# Side-chain edits in a minibinder against a nucleotidyl transferase domain protein

The site on this target, a polymerase nucleotidyl transferase domain-containing protein from the Patescibacteria group, mixes arginines, lysines and aspartates with nonpolar side chains across helix, strand and loop. A binder must cover the nonpolar surface while accommodating charges of both signs, which are costly to strip of water. All structures and changes in binding described here come from computation, not from measurement.

Target sequence: MAAKIHLDQALLSQVRHYQENLTNAGIKARLIIFGSQAKKKAKPWSDIDVCVVSDIFGKNRHTERVRLMRLTDEISLDIEPHPYHPKDLADKWDPLAQEIRKYGVAWREAAP

Starting binder, 77 residues: QNNGLTNAEKAEIGQDMLDALLEWAREDGVELDEEFVRRIREMLAEARRIEDEDAQEDAWDAVFDALGELFDRVRRQ

In the starting model, binder helix 1 runs past target R30 and P86–A90, helix 3 faces target A90–W93 and R101, and the N-terminal loop lies along target G104–A106. Each candidate is made from, and compared with, the best design so far, called the baseline. All edits are in the binder.

1. A20V is predicted to weaken binding sharply. A20, in helix 1, rests against target P86 and K87, and with valine no reliable complex emerges. The space may be too tight for a branched side chain, which also suits a helix less well.

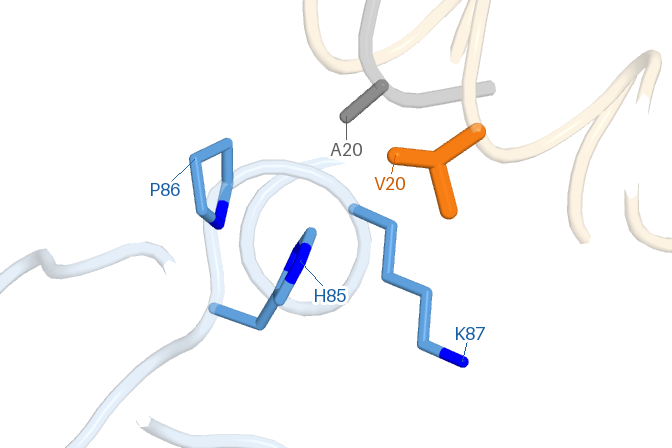
A20V near target H85, P86 and K87, with the old side chain in gray, the new one in orange and target residues in blue. Throughout, dashed lines are the polar contacts of just the one model drawn; the text goes by what most predictions agree on, which may be fewer bonds.

2. With D72N, predicted affinity decreases. D72, in helix 3, hydrogen-bonds to target W93, while asparagine only grazes W93 and K92. Losing that bond apparently outweighs removing a negative charge from beside target D91.

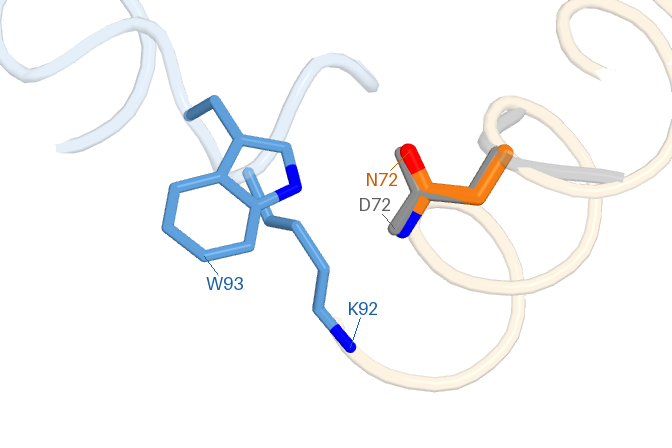
D72N with target K92 and W93.

3. L21E is predicted to destabilize the complex severely. L21, in helix 1, lies against target K87, and the glutamate variant cannot be placed with confidence. Although glutamate could pair with lysine, nonpolar contact may matter more here.

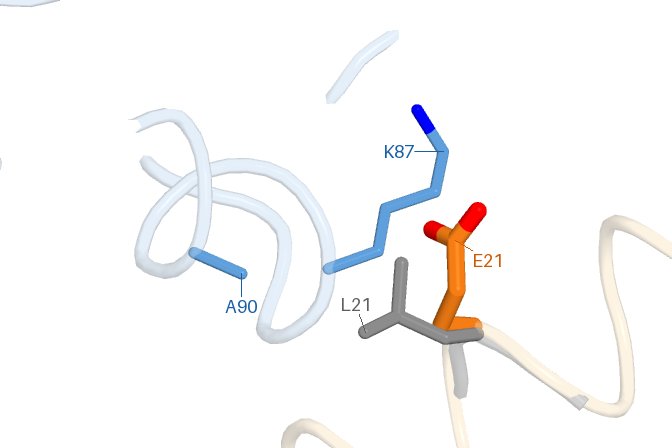
L21E, overlaid on the baseline pose, with target K87 and A90.

4. The L21F candidate is predicted to bind far worse. Phenylalanine keeps the position nonpolar but gives no dependable arrangement, suggesting that leucine's shape also matters beside target K87.

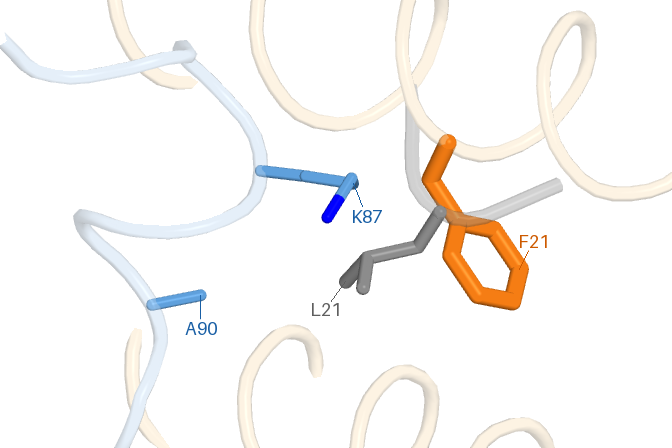
L21F with target K87 and A90.

5. D16E is predicted to strengthen binding and becomes the baseline. Both acids form a salt bridge from helix 1 to target R30, and the longer glutamate may reach it more comfortably. The gain comes despite binder M17 losing contact with target R101.

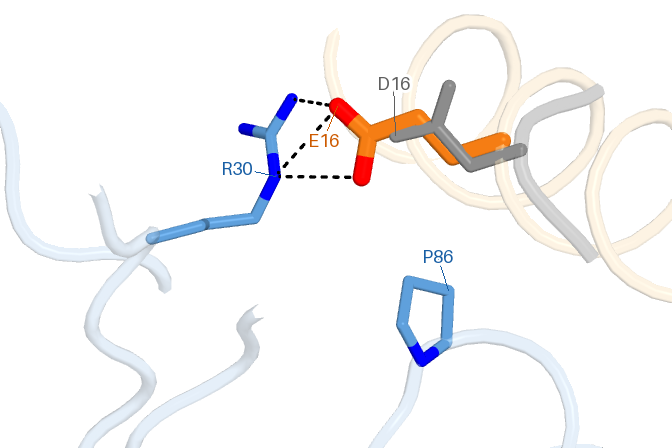
D16E with target R30 and P86.

6. Predicted affinity decreases with W24F. Either ring contacts target K87 from helix 1, and binder M17 regains target R101, so the contacts do not explain the decline. Tryptophan's broader face may cover the lysine better.

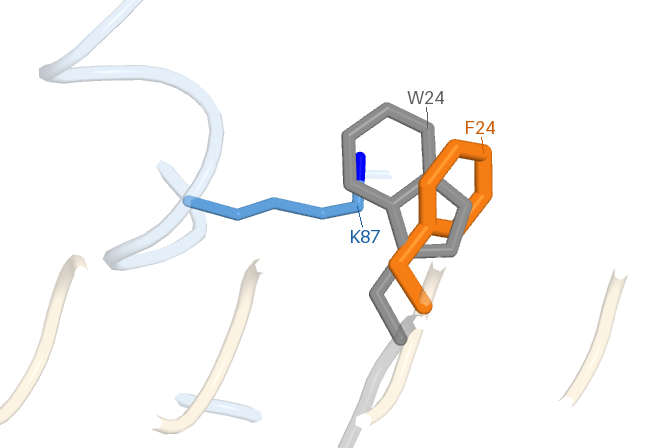
W24F with target K87.

7. L21Y is predicted to weaken binding greatly. Leucine's contact with target K87 gives way to an uncertain placement of the binder. Together with the glutamate and phenylalanine results, this suggests a space fitted to a medium-sized aliphatic side chain.

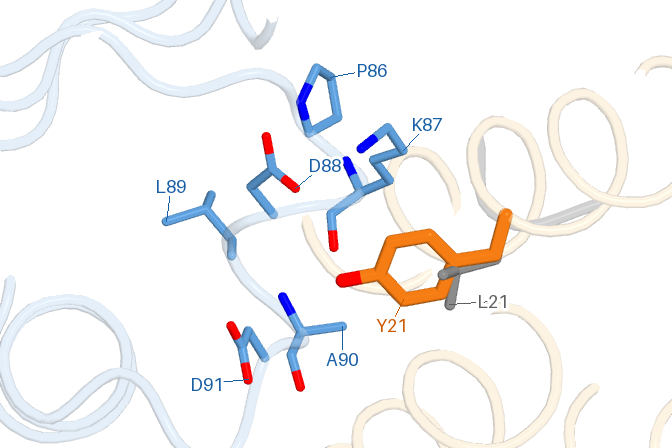
L21Y, overlaid on the baseline pose, with target P86 through D91.

8. E16K/W24F is predicted to bind worse. K16 gives up the salt bridge to target R30 and only brushes P86, while F24 stays against K87. Binder I13 also loses target R30, and binder R75 its salt bridge to target D91. Lysine near arginine is plausibly unfavorable, but W24F alone already lowers predicted affinity, so the share due to E16K is unclear.

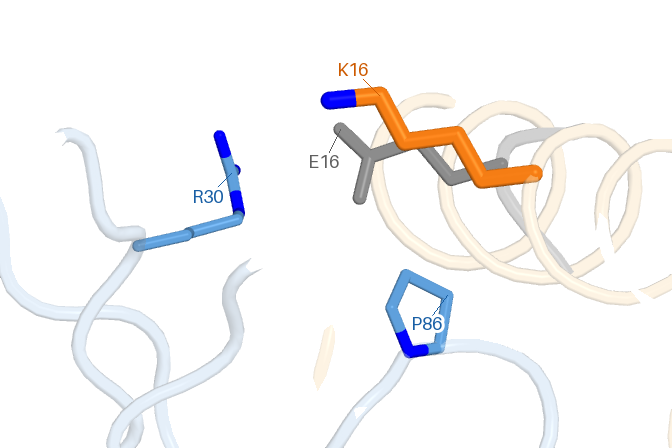
The E16K edit with target R30 and P86.

9. G68V is predicted to destabilize the complex markedly. Glycine in helix 3 scarcely meets target A90 and K92, whereas valine presses against both. However, the binder's E69 loses its salt bridge to K92, and its D72 the hydrogen bond to W93. The added bulk probably holds the helix away from this target loop.

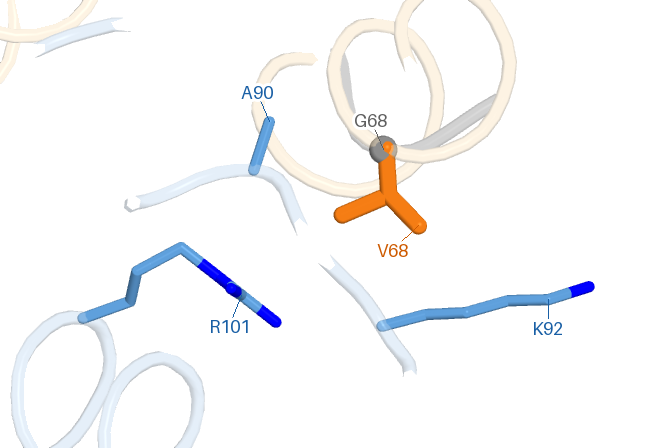
G68V with target A90, K92 and R101.

10. With E69D/D72E, predicted affinity increases, and both edits enter the baseline. D69 keeps the salt bridge to target K92, and binder D65 gains one. E72 remains near target D91 but, in this model, lacks the salt bridge to K92 and hydrogen bond to W93 that D72 makes in the preceding baseline. The acids of helix 3 may now be better arranged around K92, though neither edit can be credited alone.

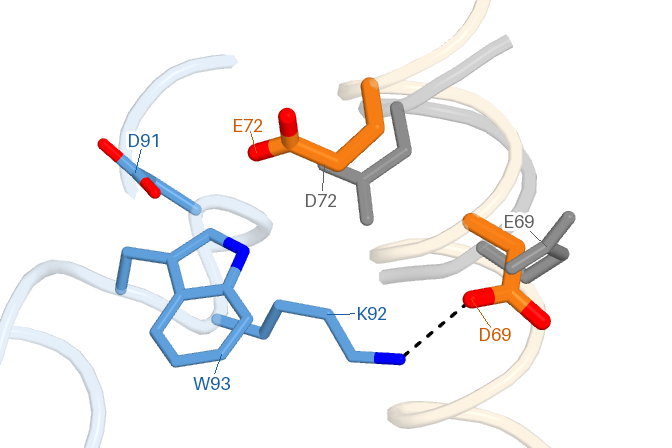
E69D/D72E with target D91, K92 and W93.

11. I13Y leaves predicted affinity essentially unchanged and is not retained. Isoleucine in helix 1 contacts target R30, and tyrosine extends to I32 and V53 as well. Binder E12 gains a salt bridge to target R108, while binder L5 loses its packing against target G104. These changes may offset one another.

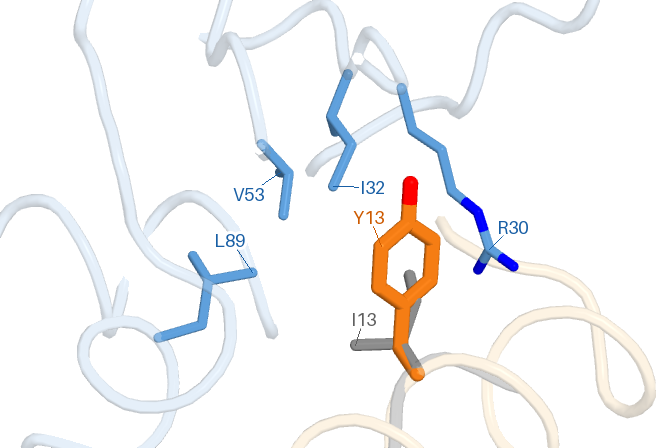
I13Y with target R30, I32, V53 and L89.

12. E16W/A20W is predicted to bind much worse. The edits replace the acid paired with target R30 and the alanine against P86 and K87, and no credible complex results. Crowding at position 20 would fit the A20V result, but this candidate cannot separate the two edits.

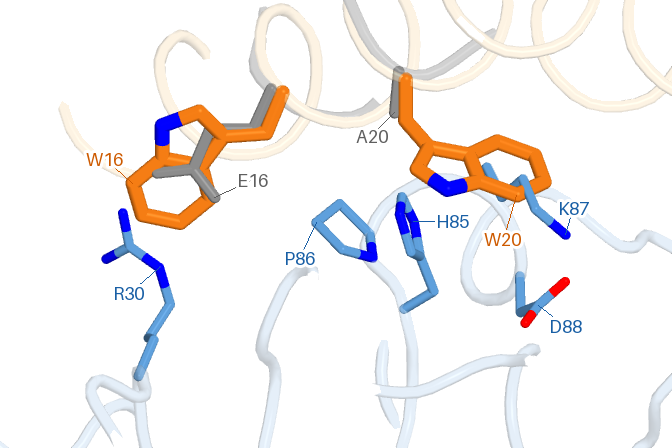
E16W/A20W, overlaid on the baseline pose, with target R30 and H85 through D88.

13. E16A is predicted to weaken binding. The salt bridge to target R30 disappears, alanine makes only glancing contact with P86, and the binder shifts. Position 16 seems to help anchor helix 1, a role for which a methyl group is too short.

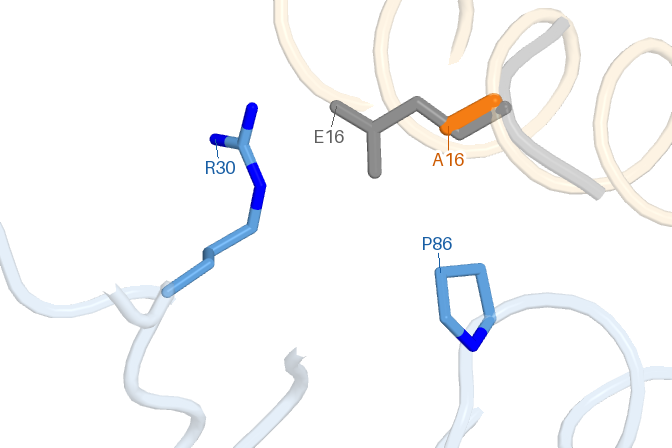
E16A with target R30 and P86.

14. Predicted affinity decreases steeply with L67V/E72F. In the baseline, L67 in helix 3 lightly touches target A90 and E72 lies near D91, but the variant has no well-defined position on the target. Altered helix packing or a bulky ring beside a charged loop could each be responsible.

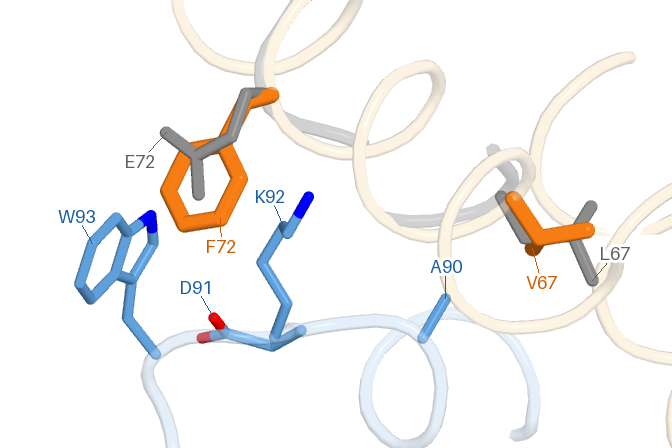
L67V/E72F with target A90, D91, K92 and W93.

15. L5T is predicted to bind about as well as the baseline, which stands. Leucine in the N-terminal loop contacts target G104 and A106 and makes a backbone hydrogen bond to G104. Threonine hydrogen-bonds to the backbone of both, apparently an even trade of nonpolar for polar contact.

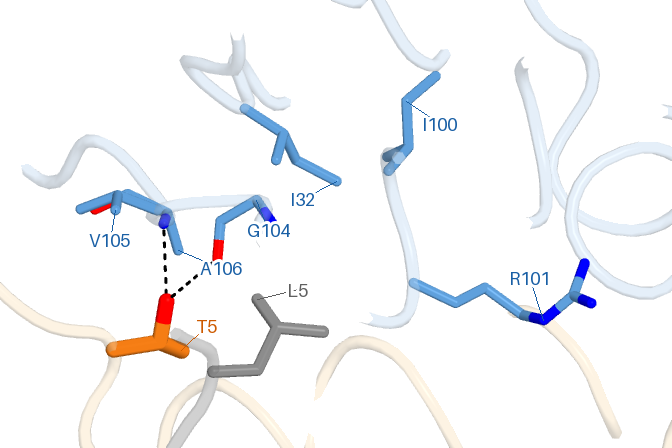
L5T with target I32, R101, G104, V105 and A106.

16. E16W is predicted to stabilize the complex and is carried forward. In place of the salt bridge, tryptophan lies against target R30, V53, S54, D55 and P86 and hydrogen-bonds to D55, although binder I13 loosens from R30. The indole offers both a broad face and an NH donor, which probably more than repay the lost charge pair. Because the baseline is the same as for candidate 12, that earlier decline points to A20W, alone or in combination.

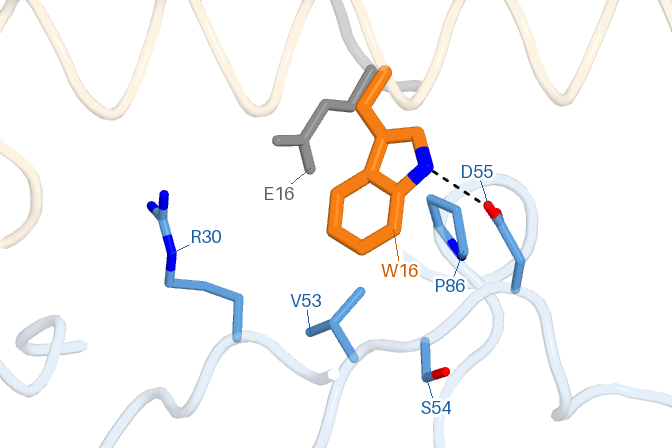
E16W with target R30, V53, S54, D55 and P86.

17. The F71N candidate is predicted to bind worse. F71, in helix 3, covers target K87, A90 and D91. Asparagine keeps the latter two and hydrogen-bonds to the K87 backbone, while binder R75 gains a salt bridge to target D88 and binder M17 again reaches target R101. These additions seem not to replace the ring's nonpolar coverage.

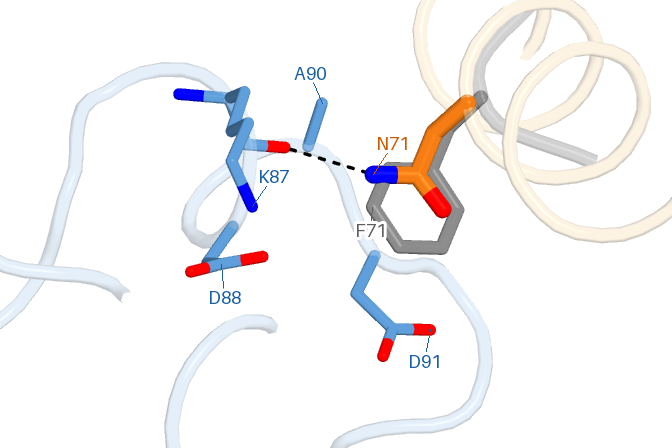
F71N with target K87, D88, A90 and D91.

18. I13E is predicted to weaken binding substantially. Isoleucine now only skims target R30, I32 and L89, and glutamate forms a salt bridge with R30. The cost may lie in placing a charge beside nonpolar I32 and L89, a region where the largely nonpolar tyrosine is tolerated.

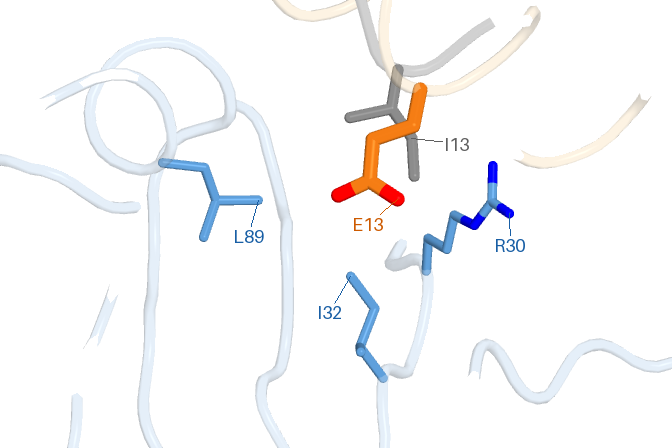
I13E with target R30, I32 and L89.

19. Q1S makes no appreciable difference to predicted binding and is not kept. The terminal glutamine makes marginal contact with target H6 and serine has no persistent partner, consistent with a position outside the main interface.

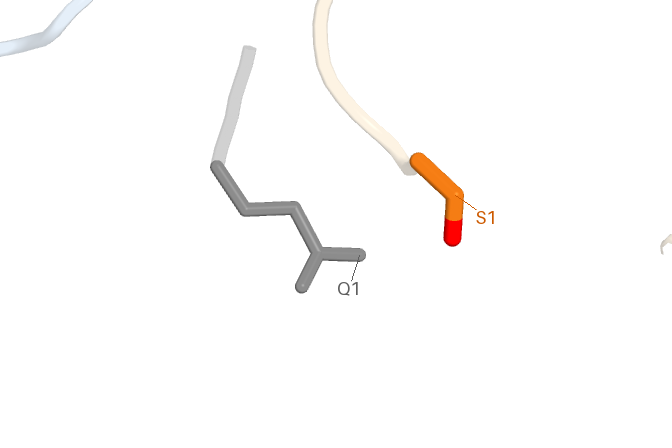
Q1S, with the baseline binder overlaid on the new pose and no target residue close enough to draw.

The best design overall is candidate 16, which differs from the start by D16W/E69D/D72E. It is predicted to bind far better than the starting binder, and its interface is modelled with confidence.

Final binder: QNNGLTNAEKAEIGQWMLDALLEWAREDGVELDEEFVRRIREMLAEARRIEDEDAQEDAWDAVFDALGDLFERVRRQ

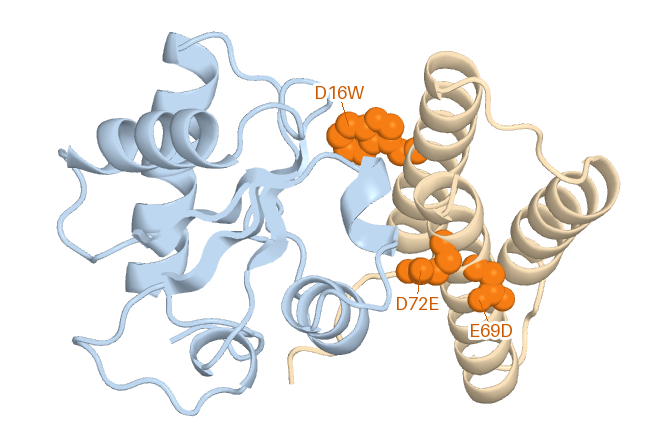
The final complex, with the target in pale blue, the binder in pale orange and side chains that differ from the start as orange spheres.

The predictions favor a binder that fits closely around target P86–A90. In helix 1, that means a small A20, an aliphatic L21 and a broad aromatic W24, with F71 joining from helix 3. Position 16 does best with tryptophan spanning target R30, V53–D55 and P86, and glutamate is the next choice. Binder M17 and F64 add contacts with target L89/A90 and R101, respectively, though neither is varied here.

Around this center, the final model places complementary charges: binder D65 and D69 at target K92, E12 at R30, E9 at R108, and R75 at D91. An acid at position 72 is favored over asparagine despite nearby target D91, and in the final model E72 does hydrogen-bond to target W93. Positions 1 and 5 tolerate the small polar side chains tried, and position 13 accepts isoleucine or tyrosine.

The predictions disfavor added bulk at positions 20 and 68, aromatic or acidic replacements for L21, an acid at 13, alanine at 16, and smaller replacements for W24 or F71. A new salt bridge or hydrogen bond is no assurance of better predicted binding when it costs nonpolar fit.